# Tuning a nanobody against an FHA domain

The target is an FHA domain-containing protein from a placental mammal (Boreoeutheria), and the sequence here may cover just one domain of it. The site spans several strands and their neighbouring loops, mixing charged and polar side chains with a few hydrophobic ones. The binder is a 114-residue nanobody.

Target sequence: MKAYLKSADGFFVLNKSTTIGKHVDSDLVLQSSDIDNHHALIEFNETEGSFVLQDFNSRNGTFVNECHIQNVAVKLIPGDILRFGSMGLTYELVIESPPQVSPASARSRMEMRGYAGARVQGRGWR

Starting nanobody: DVQLQESGGGLVQAGGSLRLSCAASGSISRFYVMGWWRQAPGKEREFVARITNFGTTILADSVKGRFTISIDSAENTLALQMNRLKPEDTAVYYCFAIDRDEYWGQGTQVTVSS

All structures and binding effects here are predicted by computation, with no experimental measurements behind them. Residues are numbered sequentially along each chain, without an antibody numbering scheme.

At the start, the nanobody's CDR1 sits against target Gln54, Phe56 and Asn71. CDR2 covers the target surface around Lys16, Ser17, Asp27, Leu41 and Glu43, while CDR3 reaches His23, Asp36, His38, Phe56 and Asn57. Each mutant is built from and compared with the reference, the best design up to that point.

## 1. Y32D

Y32D, in CDR1, makes the modelled interface deteriorate sharply. The binder's Tyr32 rests on target Gln54 and Phe56 and hydrogen-bonds to Asn71, whereas the aspartate mutant has no dependable pose. A short, charged side chain probably cannot replace either the ring's surface or its reach.

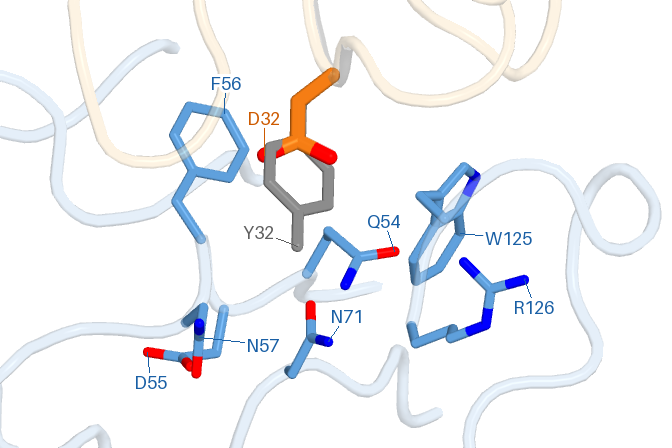
Y32D laid onto the reference pose near target Gln54, Phe56 and Asn71, with the old side chain gray, the new one orange and target residues blue. Here and below, any dashes link polar atoms that lie close in one sampled model; the text goes by what most predictions agree on, which may be fewer bonds.

## 2. F54I

With F54I in CDR2, predicted affinity is lower. The binder's Phe54 spreads across target Leu41, Glu43, Gln54 and Ala73, but isoleucine keeps only Glu43. A new hydrogen bond from binder Asn53 to target Gln54 does not compensate. Isoleucine is hydrophobic, yet seems too short and branched to cover this patch.

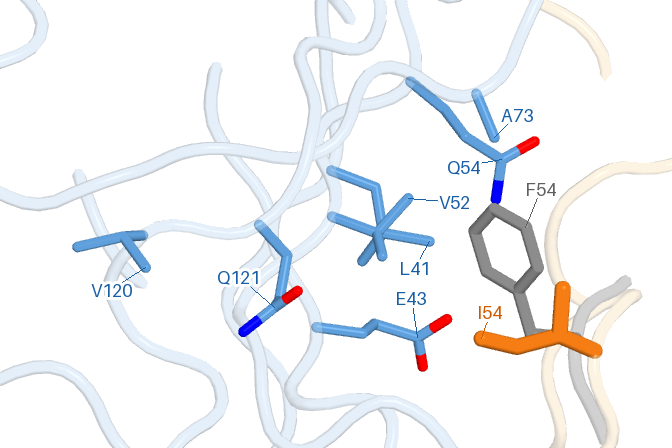
F54I beside target Leu41, Glu43, Gln54 and Ala73.

## 3. F54Y

F54Y is inferior by the score. Tyrosine lies against target Val52 and Ala73, giving up phenylalanine's contacts with Leu41, Glu43 and Gln54. Elsewhere, binder Asn53 bonds to target Gln54, and binder Trp37 meets target Trp125 and Arg126. The added hydroxyl may push the ring away from its earlier seat.

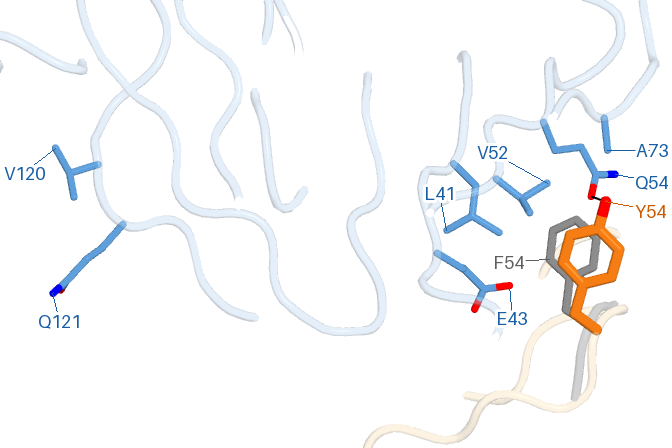
F54Y with target Leu41, Glu43, Val52 and Ala73.

## 4. F54M

F54M strengthens the modelled interaction and becomes the reference. Methionine keeps target Leu41 and Glu43 and adds Val52, while leaving Gln54 and Ala73. Its flexible, unbranched chain probably follows this surface better than a rigid ring. It also retains Leu41, which both isoleucine and tyrosine lose.

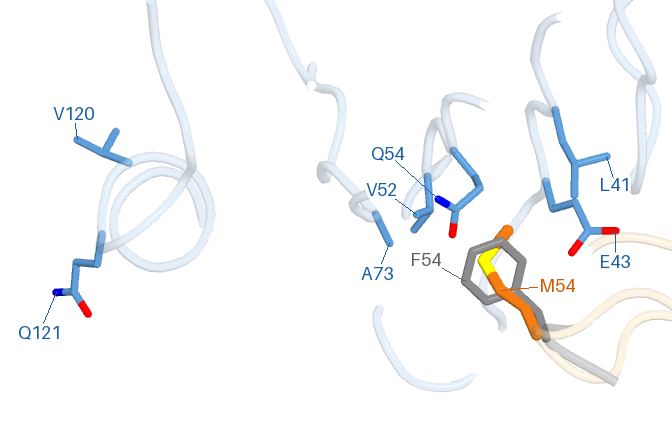
F54M among target Leu41, Glu43 and Val52.

## 5. R50N, T56Y, T57D and I98T

Combining R50N, T56Y and T57D in CDR2 with I98T in CDR3 gives much lower predicted affinity, and the binder cannot be placed reliably. In the reference, Arg50 bonds to target Ser17 and Asp27, Thr56 to Glu43, and the Thr57 backbone to Lys16, while Ile98 leans on His38 and Phe56. With so much disturbed at once, no single mutation can be blamed.

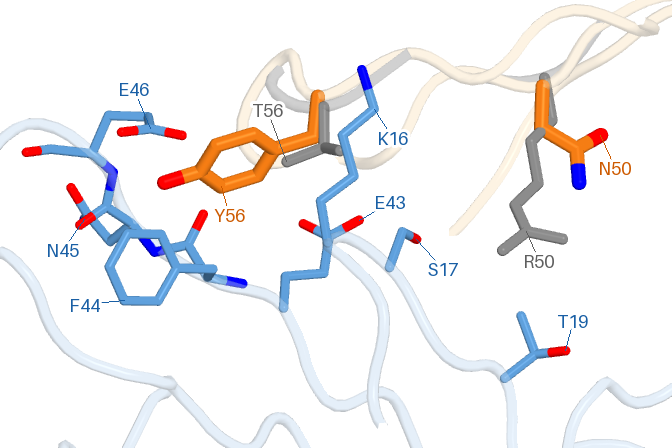
R50N and T56Y laid onto the reference pose near target Lys16, Ser17 and Glu43.

## 6. R100T

The modelled interaction gets weaker with R100T in CDR3. The binder's Arg100 lies against target Asp36 and hydrogen-bonds to the Asn57 backbone. Threonine only grazes His38, Phe56 and Asn57. Arginine's reach apparently outweighs any repulsion from nearby target Arg59, and a new salt bridge between binder Arg45 and target Asp25 does not cover the loss.

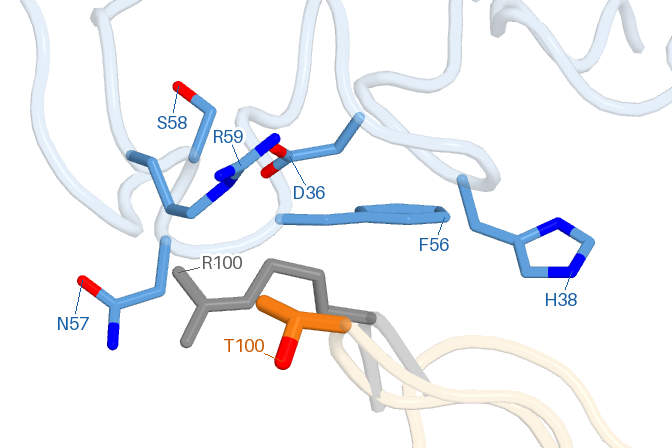
R100T near target Asp36, Asn57 and Arg59.

## 7. T52H

T52H, in CDR2, is far inferior by the score. The binder's Thr52 nestles against target Leu41 and Glu43 and hydrogen-bonds to the latter. With histidine, the predicted pose is uncertain. A likely explanation is that the ring is too bulky for a spot that suits a small hydroxyl-bearing residue.

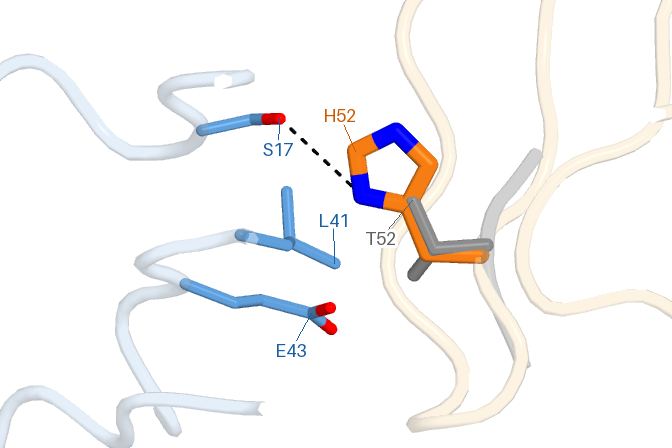
T52H beside target Ser17, Leu41 and Glu43.

## 8. N53Y

The modelled interface improves with N53Y in CDR2, making this the new reference. Asparagine hardly reaches target Gln54, whereas tyrosine both rests on it and hydrogen-bonds to it. A larger side chain with a polar tip appears to make good use of a glutamine that was already close by.

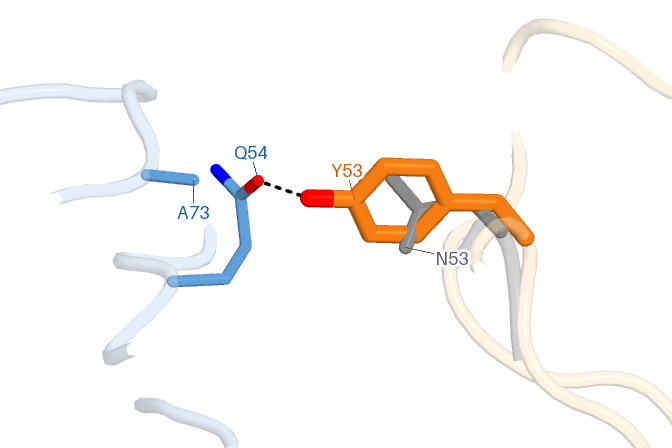
N53Y with target Gln54 and Ala73.

## 9. V33I

V33I in CDR1 leaves predicted affinity essentially unchanged, so valine stays. In the current reference, binder Val33 only brushes target Phe56, and isoleucine's extra carbon makes fuller contact. That closer packing brings no clear benefit.

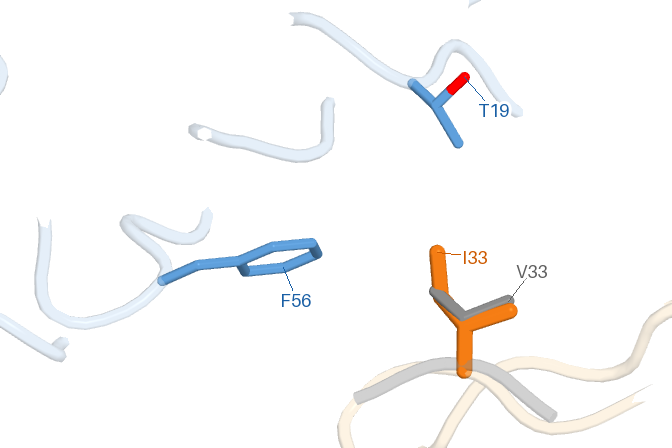
V33I near target Thr19 and Phe56.

## 10. Y53N, T57D, I98P and R100K

Together, Y53N, T57D, I98P and R100K make the modelled interaction much weaker, and the pose shifts. Binder Asn53 loses target Gln54, and Asp57 loses the backbone bond to Lys16. Pro98 still meets His38 and Phe56, while Lys100 leaves Asp36, lies along Asn57, Ser58 and Arg59, and bonds backbone to backbone with Phe56.

The effects spread to untouched binder residues. Tyr32 trades target Phe56 and Asn71 for Glu43 and Ala73, and Arg50 loses its bond to the Ser17 backbone. Undoing N53Y probably contributes, but the mutations cannot be separated here.

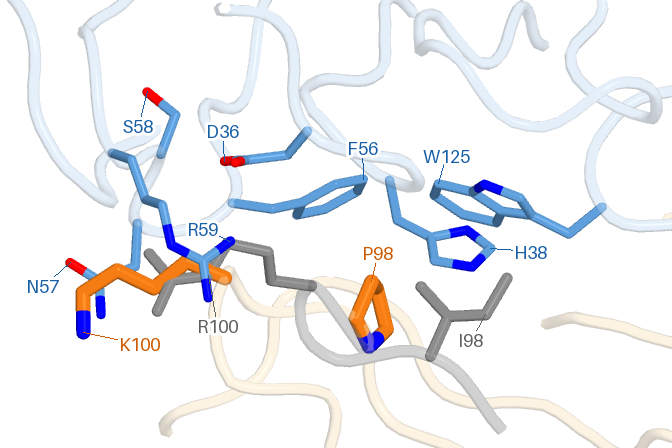
R100K and I98P near target Asp36, His38, Phe56 and Arg59.

## 11. Y32W

Predicted affinity is lower with Y32W. Tryptophan keeps tyrosine's packing on target Gln54 and Phe56 and adds Arg123, but the hydrogen bond to Asn71 disappears. Alongside Y32D, this suggests that a ring provides the basic support and tyrosine's hydroxyl adds something extra bulk cannot replace.

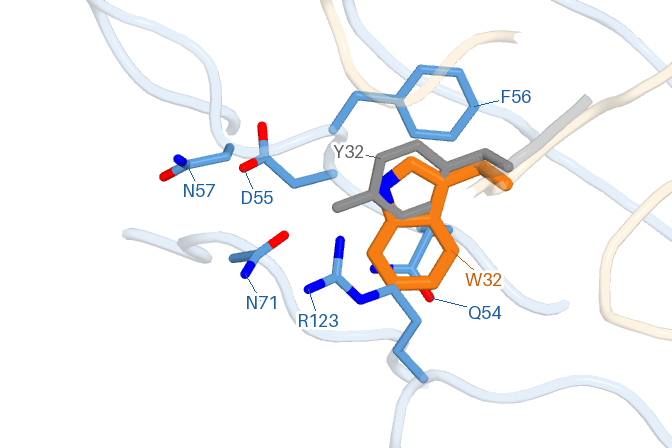
Y32W with target Gln54, Phe56, Asn71 and Arg123.

## 12. T56R

T56R in CDR2 causes the modelled interface to deteriorate. Like threonine, arginine touches target Lys16 and Glu43. It also reaches Ser17, bonds to the Phe44 backbone and forms a salt bridge with Glu46, while binder Ser73 gains a bond to the target's Trp125 backbone.

However, threonine's hydrogen bond to Glu43 is gone, and binder Thr57 and Ile58 both lose their hold on target Lys16. The long side chain seems to win new partners at the cost of the loop's close fit.

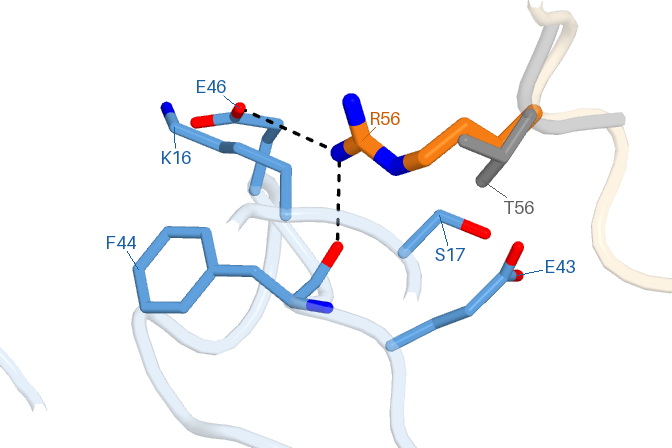
T56R among target Lys16, Glu43, Phe44 and Glu46.

## 13. I98L

With I98L in CDR3, the modelled interaction holds about level, and the reference keeps isoleucine. Ile98 touches both target His38 and Phe56, while leucine retains only His38. The position appears to tolerate a different hydrophobic shape of the same size.

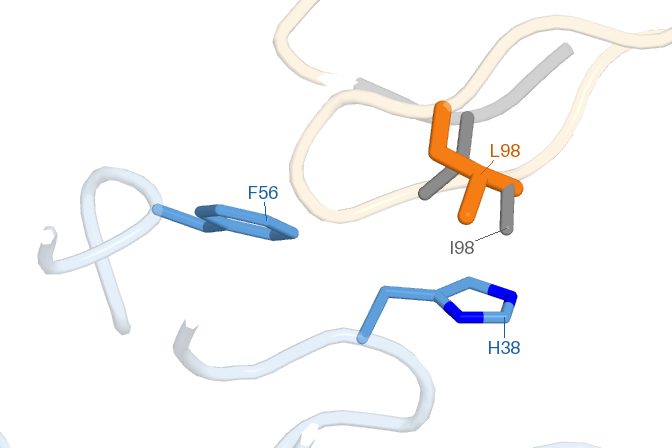
I98L beside target His38 and Phe56.

## 14. T52R

T52R lowers predicted affinity steeply and leaves no trustworthy pose. Arginine might seem a natural partner for target Glu43, but threonine already bonds to that residue while fitting against Leu41. Since histidine fares similarly, lack of room is the simplest inference.

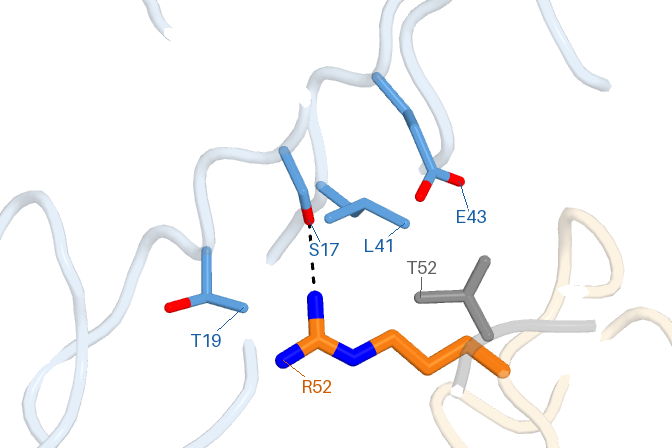
T52R near target Ser17, Leu41 and Glu43.

## 15. R50S

The modelled interface deteriorates severely with R50S, and no convincing binding position emerges. The binder's Arg50 hydrogen-bonds to target Ser17, including its backbone, and forms a salt bridge with Asp27. Serine has neither the length nor the charge for this role. The result marks Arg50 as a likely anchor, and its loss may help explain mutant 5.

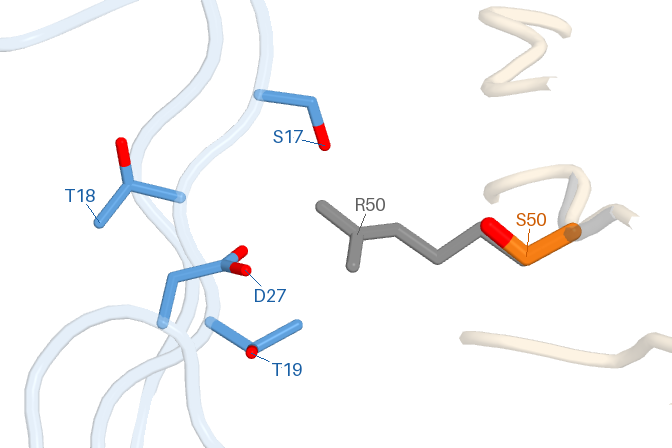
R50S laid onto the reference pose near target Ser17, Thr19 and Asp27.

## 16. S29D, R30S, V33I and E102D

The mutant carrying S29D, R30S and V33I in CDR1 and E102D in CDR3 is superior by the score and becomes the reference. Binder Ser29 and Arg30 had no lasting target contacts. Now Asp29 rests on Gly122 and Arg123 in the target's C-terminal tail, and Ser30 skims Gln121 and Gly122. Ile33 presses on target Phe56, while Asp102 rests on His38 without glutamate's hydrogen bonds to His23 and His38.

Making CDR1 more negative may suit the arginine-rich tail. Still, the gain belongs to the group, since only V33I has been tested alone and it made little difference.

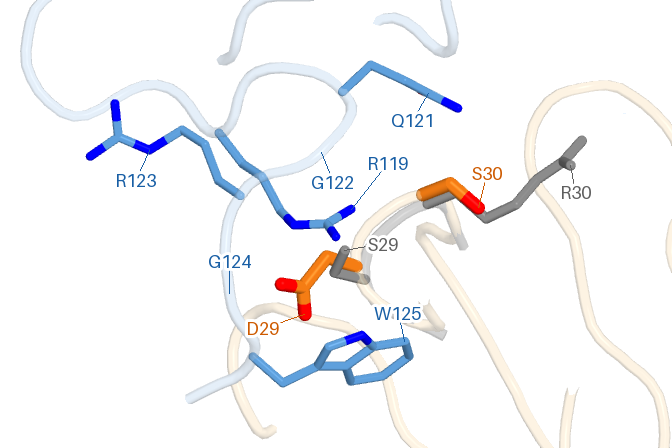
S29D and R30S beside target Gln121, Gly122 and Arg123.

## 17. Y32F, Y53T, M54F and I58T

With Y32F, Y53T, M54F and I58T, the modelled interaction gets weaker. Binder Phe32 keeps target Gln54 and Phe56 and adds Arg123, but cannot hydrogen-bond to Asn71. Tyr53 had engaged Gln54 and the tail's Arg119, Trp125 and Arg126, whereas Thr53 only bonds to the Gly124 backbone. Phe54 adds target Gln54 and Ala73 to methionine's contacts, and Thr58 leaves Lys16 and scarcely meets Ser17.

Binder Asp29 also loses the tail, and Thr57 its bond to target Lys16. The decline agrees with earlier preferences at binder positions 32, 53 and 54, though each mutation's share is unknown.

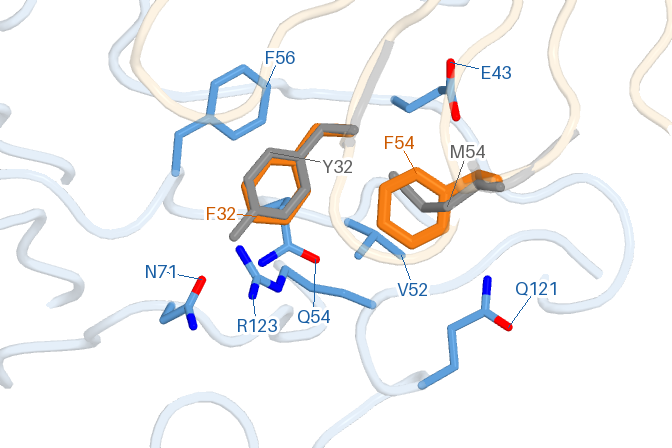
Y32F and M54F with target Glu43, Val52, Gln54, Phe56 and Asn71.

## What this target wants

The best design is mutant 16, which carries S29D, R30S, V33I, N53Y, F54M and E102D. Its modelled interface is confidently placed, and its predicted affinity is much higher than that of the starting nanobody.

Final nanobody: DVQLQESGGGLVQAGGSLRLSCAASGSIDSFYIMGWWRQAPGKEREFVARITYMGTTILADSVKGRFTISIDSAENTLALQMNRLKPEDTAVYYCFAIDRDDYWGQGTQVTVSS

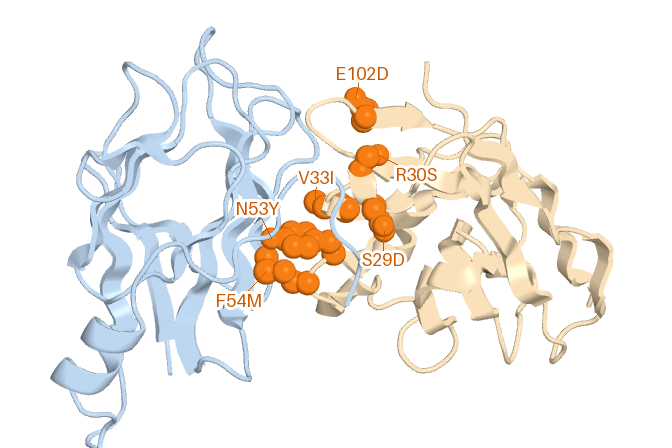
The final complex, with the target pale blue, the binder pale orange and side chains that differ from the start as orange spheres.

The predictions favor keeping three binder residues above all: a long, positive Arg50 for target Ser17 and Asp27, a small Thr52 beside Leu41 and Glu43, and Tyr32 to cover Gln54 and Phe56 while bonding to Asn71. Around them, they favor Tyr53 against target Gln54, a flexible hydrophobic Met54 over Leu41 and Val52, a compact Thr56 at Glu43, and Arg100 reaching Asp36 and the Asn57 backbone.

Binder position 33 accepts valine or isoleucine, and position 98 isoleucine or leucine. A more acidic CDR1 may help near the target's tail, though that evidence comes only from a combined mutant.

The models argue against bulky residues at binder position 52, short replacements at 32, 50 or 100, isoleucine or tyrosine at 54, and mutations that pull CDR2 away from target Lys16. On this surface, they give little reward for new contacts that displace well-placed hydrogen bonds.